A glutamine set among acidic side chains and small hydrophobic patches lies at the heart of a helical site on the target, an HPt domain-containing protein from the Acinetobacter calcoaceticus/baumannii complex. The binder is an antibody Fv. Every structure and binding effect described here is a computer prediction, not a measurement.

Target sequence: MYKDFIINQIESSIKNMEDALSLDSKFNQQRQLNETMHYAKGLVTGLGLANVIDLNEYKMYIEDISDQHSALLEKIASNVLGKV

Starting Fv: VH: QVQLVQSGAEVKKPGSSVKVSCKASGYSITFRYMHWVRQAPGQGLEWIGWIYHSIDHIEYNEKFKGKATITADESTNTAYMELSSLRSEDTAVYYCARGGMESDSRYWGQGTLVTVSS VL: DIQMTQSPSTLSASVGDRVTITCRSSQSIYSSDVITTLEWYQQKPGKAPKLLIYKASNLASGVPARFSGSGSGTEFTLTISSLQPDDFATYYCFQWNFYSATFGQGTKVEVK

Structure prediction before any mutation:
Amino acid sequence: MYKDFIINQIESSIKNMEDALSLDSKFNQQRQLNETMHYAKGLVTGLGLANVIDLNEYKMYIEDISDQHSALLEKIASNVLGKV
Amino acid sequence: QVQLVQSGAEVKKPGSSVKVSCKASGYSITFRYMHWVRQAPGQGLEWIGWIYHSIDHIEYNEKFKGKATITADESTNTAYMELSSLRSEDTAVYYCARGGMESDSRYWGQGTLVTVSS
Amino acid sequence: DIQMTQSPSTLSASVGDRVTITCRSSQSIYSSDVITTLEWYQQKPGKAPKLLIYKASNLASGVPARFSGSGSGTEFTLTISSLQPDDFATYYCFQWNFYSATFGQGTKVEVK
Repeated sequence: MYKDFIINQIESSIKNMEDALSLDSKFNQQRQLNETMHYAKGLVTGLGLANVIDLNEYKMYIEDISDQHSALLEKIASNVLGKV
Repeated sequence: QVQLVQSGAEVKKPGSSVKVSCKASGYSITFRYMHWVRQAPGQGLEWIGWIYHSIDHIEYNEKFKGKATITADESTNTAYMELSSLRSEDTAVYYCARGGMESDSRYWGQGTLVTVSS
Repeated sequence: DIQMTQSPSTLSASVGDRVTITCRSSQSIYSSDVITTLEWYQQKPGKAPKLLIYKASNLASGVPARFSGSGSGTEFTLTISSLQPDDFATYYCFQWNFYSATFGQGTKVEVK
């Protein structure tokens, strides 16, 4: 039961990195992206240190965060970036 | 562990369409790239496209634009690739593959044979 | 789109040989404007491809140390330092970025 809640919190933190796309400048978008990335990494690292998630789960979530960051950074930089 | 299980083999007539499914387990498809790749008999690997579902970012090989449609369904953790206007040269094994630019692992579906014959 | 050309198309080798496969891109993969990755795959008949090398030179999880990748710009190499019986297969390079991806045409490594 509480494991499902924890997984939902982790996945929400990764999804919330997308909120950066709603901001009005590339500078603000990149700043928000980095802040939400660090929050997600901090959450996953804390849960790993507390043994709430195991090492394989920790590695998986760190990779998810990294892929999300790379995808969003490219979207912010792209001239195909249209609207929020 | 991570598994990608594809739908079964299909025999199709020219002009029809096929939709191949790729059900993932052991991870969420939302935050990982899913590639679609085909291999015709005796031929090399050919990239069809990929989806990054979190932001609905889909890219296609130019050869397949207008012919292939890649989608995903988070609720079933399943990716799909539909190929329309089938011709005999579309006869191939179709693979889904999980990738990520920072990942040291790749996982491939078992492949789906699509045979197009009159 | 970037084109990837492998050489040789077929390579005959014996167990213990050092094997080198080359992949050339039509334009620099690591130009400053787009994040790109270069991968090497092994495929045996009737099987899905298996990742060997990612990001040009990084050994994938569970892959023997006899495999190595190198290169930059437009030329990349896969090396097998001492060929083993399990290594007779077809090898593909693959590049991809946020906009496109391309396989090389493949290199078959077969028994001499």

Numbering is sequential along each chain. Antibody residues are marked heavy or light, and all others belong to the target. Each round is compared with the template, the best design so far.

Round 1 combines heavy Phe31 to Gln (CDR-H1) with light Phe98 to Met (CDR-L3). The heavy ring rests against Glu11, Ile14, Lys15, Asp64 and Gln68, the light ring against Ser70, Ala71 and Glu74. The pair is predicted to be damaging, and no reliable complex emerges. Lost aromatic packing may be responsible, though neither mutation is tested alone.

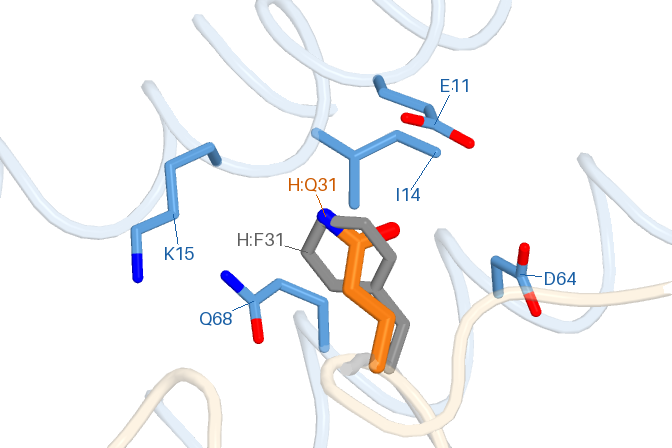
Heavy Phe31 to Gln, overlaid on the template pose near Glu11, Ile14, Lys15, Asp64 and Gln68, with the old side chain gray, the new one orange and target residues blue. In every panel, a dashed line is a polar contact in that particular model; some don't hold up in repeat predictions, and the text doesn't count them.

In round 2, heavy Ser54 to Arg replaces a CDR-H2 residue that hydrogen-bonds to Glu18 and Gln68 and, through its backbone, to Lys15. The mutation is predicted to be damaging, leaving the pose uncertain. Arginine could pair with Glu18, but is probably too long for this close-fitting polar spot.

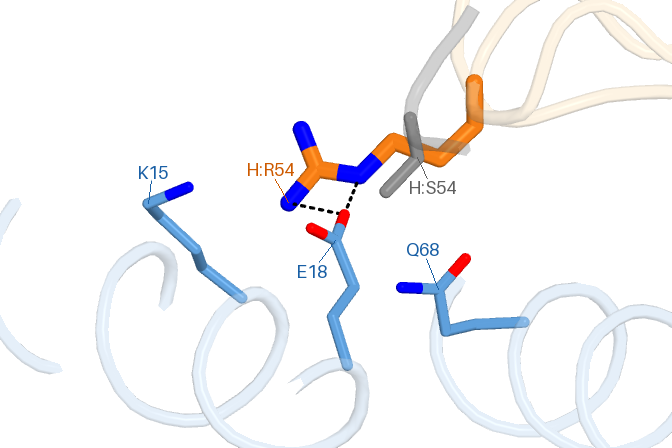
Heavy Ser54 to Arg beside Lys15, Glu18 and Gln68.

Round 3 tests heavy Ile29 to Phe, heavy Met101 to Ser and light Tyr99 to Phe. The isoleucine has no stable target contact, the methionine grazes Asp67, and the tyrosine hydrogen-bonds to Glu74. Together they are predicted to be tolerated, with no clear gain, so the template stays. Heavy Phe29 remains unengaged, and light Phe99 only brushes Glu74 and Ser78. A backbone hydrogen bond from heavy Ser101 to Asp67 and packing of light Ile35 on Glu74 may offset the lost tyrosine bond.

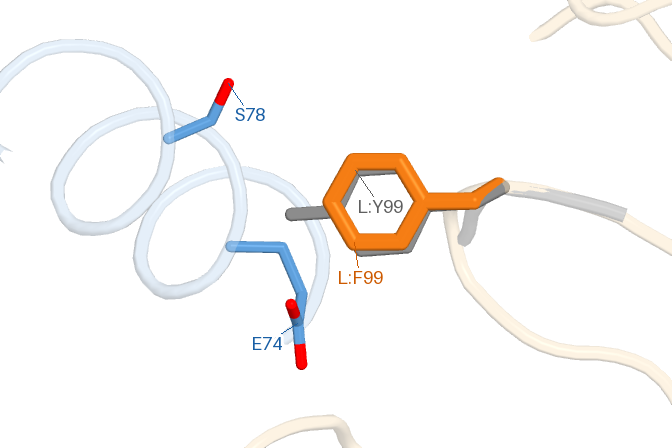
Light Tyr99 to Phe beside Glu74 and Ser78.

Heavy Ser103 to Lys, in round 4, alters a CDR-H3 residue in faint contact with Glu63. The predicted effect is damaging, and the Fv cannot be placed reliably. Despite the acidic surroundings, the loop may lack room for a long side chain.

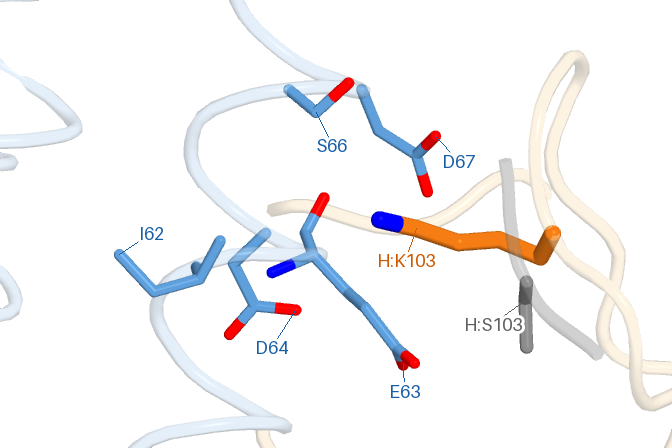
Heavy Ser103 to Lys near Glu63, Asp64, Ser66 and Asp67.

Round 5 stays in CDR-H3 with heavy Gly99 to Gln, heavy Met101 to Tyr and heavy Glu102 to Asp. Each original residue lightly touches Asp67, and the glutamate also reaches Ser66. This set is predicted to be damaging and yields no dependable model. Added bulk or the shorter acid could disturb the loop's fit.

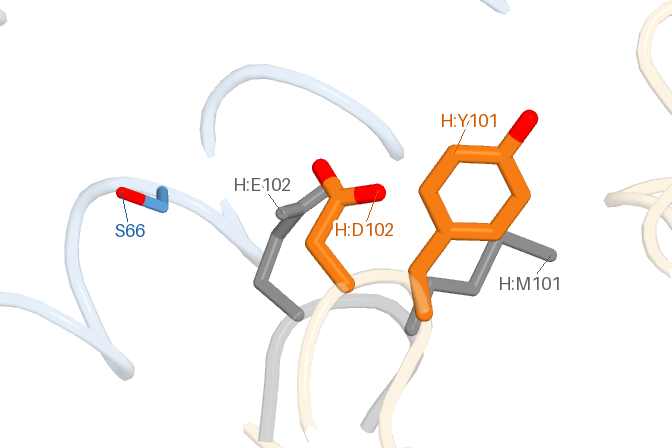
Heavy Glu102 to Asp and heavy Met101 to Tyr, with Ser66.

Round 6 brings heavy Thr30 to Tyr, heavy Phe31 to Ala and heavy Tyr52 to His. The threonine has no steady partner, the phenylalanine covers the patch around Ile14, and the tyrosine lies on Asp67, Gln68 and Ala71, hydrogen-bonding to Gln68. The combination is predicted to be advantageous and becomes the template.

The pose shifts. Heavy Tyr30 packs on Lys15 and Glu18 and hydrogen-bonds to the latter, heavy Ala31 skims Ile14 and Gln68, and heavy His52 keeps a bond to Gln68. Heavy Val2 meets Met60, and heavy Ser28 engages Glu11. Lost are the heavy Arg32 salt bridge to Glu63, the heavy Ser54 bond to Lys15 and heavy Ile55 packing on Glu18. Smaller residues may let the Fv reseat around the new tyrosine, but the credit is shared.

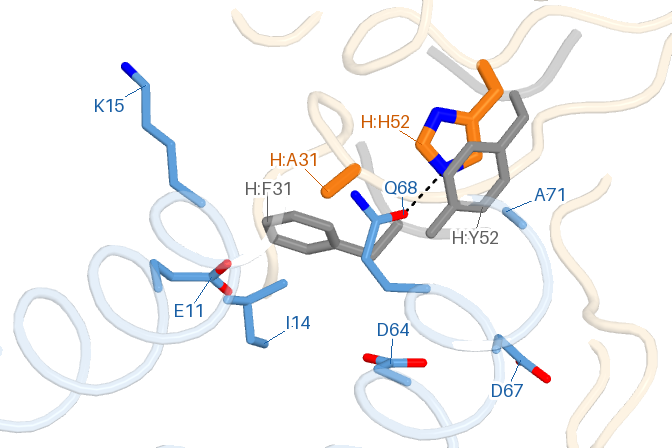
Heavy Phe31 to Ala and heavy Tyr52 to His near Ile14, Lys15, Asp67, Gln68 and Ala71.

Round 7 tests heavy Met101 to His, where the methionine's backbone now hydrogen-bonds to Asp67. It is predicted to be severely damaging, with no credible pose. Serine was accepted in round 3 while tyrosine figured in round 5, suggesting that a rigid ring fits poorly here.

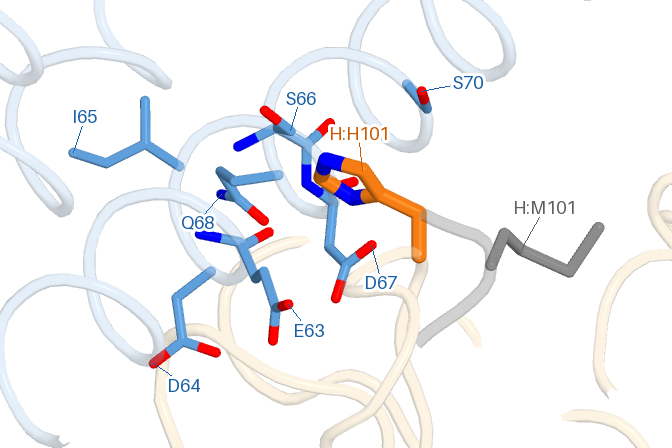
Heavy Met101 to His, overlaid on the template pose near Ser66, Asp67 and Ser70.

In round 8, heavy Ser54 to Ala removes the hydroxyl that bonds to Glu18 and Gln68. This small change is predicted to be highly damaging, and the docking becomes uncertain. Taken with the arginine result, it suggests the position needs both compactness and hydrogen bonding.

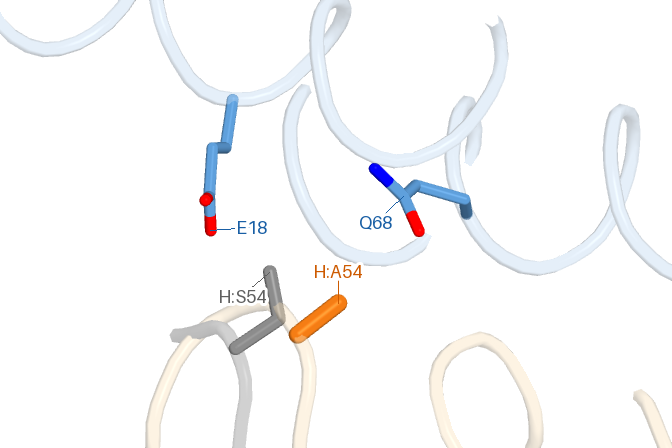
Heavy Ser54 to Ala beside Glu18 and Gln68.

Round 9 joins heavy Arg32 to Ser, heavy Ile55 to Val and heavy Ser103 to Asn. The arginine forms salt bridges with Glu11 and Asp64, the isoleucine packs on Ala71 and Leu72 with a backbone bond to Lys75, and the serine rests on Glu63. The prediction is strongly damaging, and no arrangement is well defined. Lost charge pairing is a plausible cause, but the other mutations may contribute.

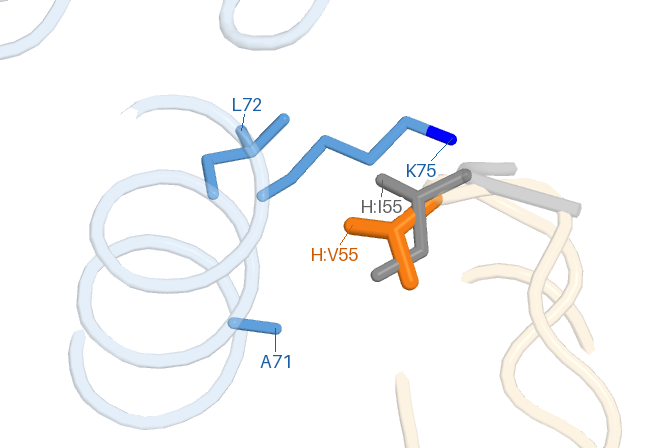
Heavy Ile55 to Val, overlaid on the template pose beside Ala71, Leu72 and Lys75.

Heavy Tyr30 to Phe, in round 10, concerns the ring that lies on Lys15 and Glu18 and hydrogen-bonds to Glu18. It is predicted to be damaging. Phenylalanine keeps only the Lys15 contact, and heavy Val2 leaves Met60. The hydroxyl thus appears to anchor the loop to Glu18.

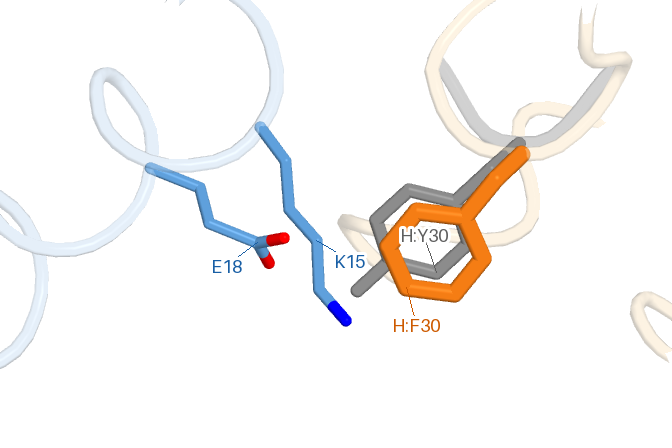
Heavy Tyr30 to Phe beside Lys15 and Glu18.

Round 11 pairs heavy Ser28 to Thr with heavy Ser103 to Gly. The first serine packs on Glu11 and bonds to it through the backbone, while the second lies against Glu63. The result is predicted to be advantageous, and both mutations enter the template. Threonine preserves the Glu11 contacts. Glycine scarcely meets Glu63, but heavy Asp104 and heavy Ser105 gain backbone bonds to it, even as heavy Glu102 nears the like-charged Asp67. Glycine may let CDR-H3 settle closer, although its effect is not isolated.

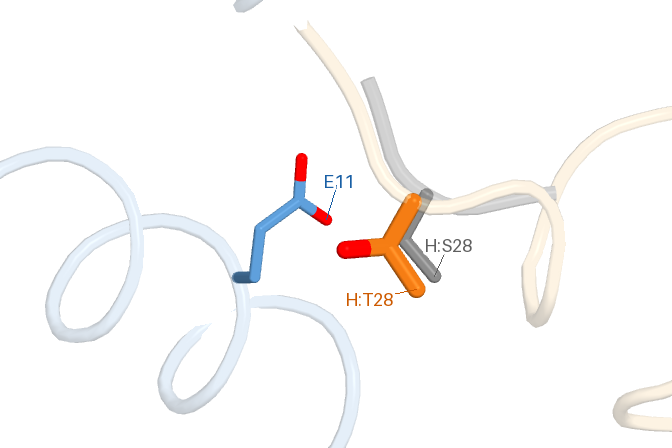
Heavy Ser28 to Thr beside Glu11.

Round 12 couples heavy Tyr30 to Phe with heavy Ser105 to Met. The tyrosine still holds Lys15 and Glu18, and the serine bonds to Glu63 through side chain and backbone. The pair is predicted to be very damaging, with no trustworthy pose. The drop exceeds that of round 10, hinting that the serine hydroxyl matters too.

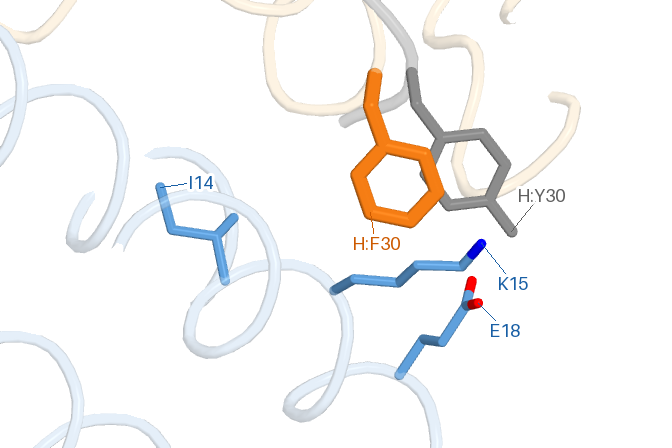
Heavy Tyr30 to Phe, overlaid on the template pose near Ile14, Lys15 and Glu18.

In round 13, heavy Arg98 to Val replaces a salt-bridge partner of Asp64 at the base of CDR-H3. A severely damaging effect is predicted, and the complex is no longer well defined. Valine probably leaves this acidic patch without a needed countercharge.

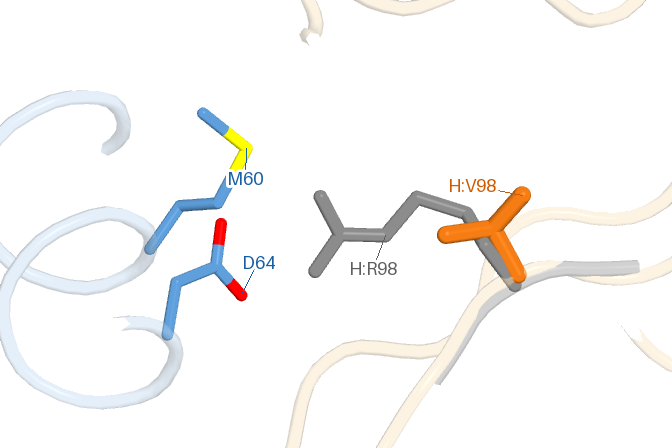
Heavy Arg98 to Val, overlaid on the template pose beside Met60 and Asp64.

Round 14 tests heavy Tyr33 to Phe, at a CDR-H1 ring that just reaches Ala71. This mutation is predicted to be advantageous and is carried forward. Phenylalanine packs properly on Ala71, and heavy His57 gains contact with Leu81. Without its hydroxyl, the ring likely sits more easily against the alanine's nonpolar methyl group.

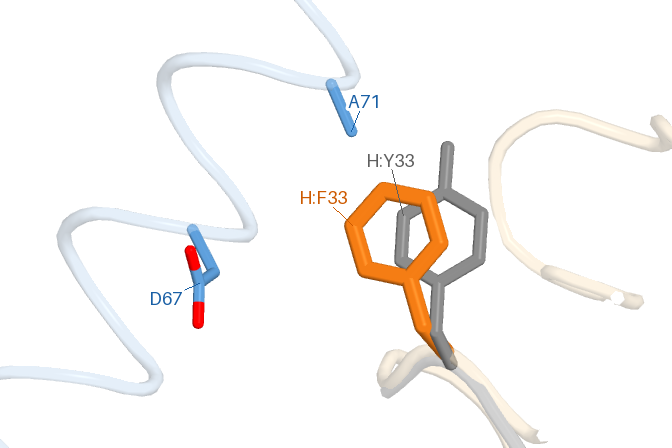
Heavy Tyr33 to Phe near Asp67 and Ala71.

Round 15 combines heavy Tyr27 to Ser, at a residue grazing Glu11, with light Tyr54 to Asn, at a framework position without lasting target contact. They are predicted to be highly damaging, and no convincing pose results. The contacts do not explain this, though either ring might support neighbouring loops.

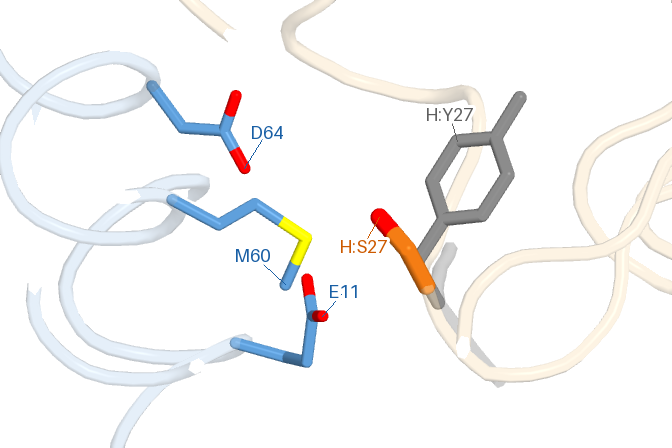
Heavy Tyr27 to Ser, overlaid on the template pose near Glu11, Met60 and Asp64.

Round 16 introduces heavy Tyr30 to Thr, heavy His52 to Phe and heavy His57 to Leu. The tyrosine engages Lys15 and Glu18, heavy His52 bonds to Gln68 and packs on Ala71, and heavy His57 rests on Leu81. The set is predicted to be strongly damaging, leaving the binding mode unresolved. Losing the bonds to Glu18 and Gln68 could account for this.

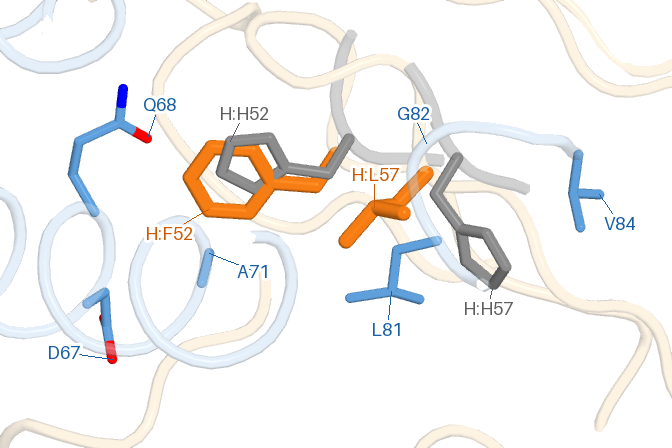
Heavy His52 to Phe and heavy His57 to Leu, overlaid on the template pose near Gln68, Ala71 and Leu81.

The best design is the round 14 template, carrying heavy Thr28, Tyr30, Ala31, Phe33, His52 and Gly103 with an unchanged light chain. It is predicted to be far better than the start, and its interface is modelled with confidence.

Final Fv: VH: QVQLVQSGAEVKKPGSSVKVSCKASGYTIYARFMHWVRQAPGQGLEWIGWIHHSIDHIEYNEKFKGKATITADESTNTAYMELSSLRSEDTAVYYCARGGMEGDSRYWGQGTLVTVSS VL: DIQMTQSPSTLSASVGDRVTITCRSSQSIYSSDVITTLEWYQQKPGKAPKLLIYKASNLASGVPARFSGSGSGTEFTLTISSLQPDDFATYYCFQWNFYSATFGQGTKVEVK

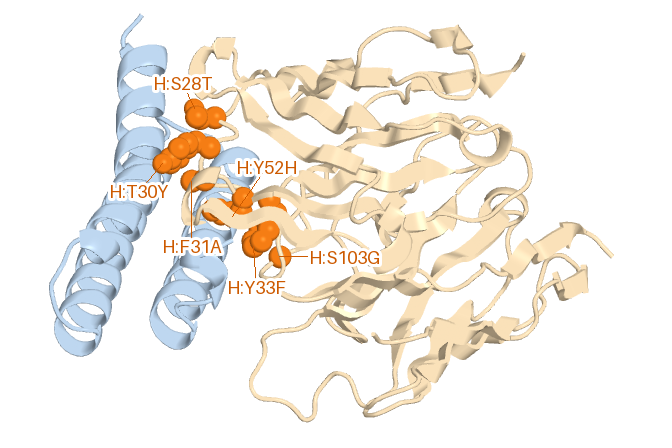
The final complex, with the target pale blue, the Fv pale orange and side chains that differ from the start as orange spheres.

Against this target, the predictions favor hydrogen-bonding side chains facing Glu18 and Gln68: tyrosine at heavy 30, serine at heavy 54 and, less directly tested, histidine at heavy 52. They favor arginine opposite Asp64 at heavy 98 and probably heavy 32. Around Ala71 they favor nonpolar packing, most clearly from heavy Phe33, alongside heavy Ile55 and light Phe98. CDR-H3 appears to fit best along Glu63 and Asp67 with glycine at heavy 103 and serine at heavy 105. They argue against stripping hydroxyls that bond to Glu18, placing rings at heavy 101, and adding long basic side chains at heavy 54 or 103 merely because acids lie nearby.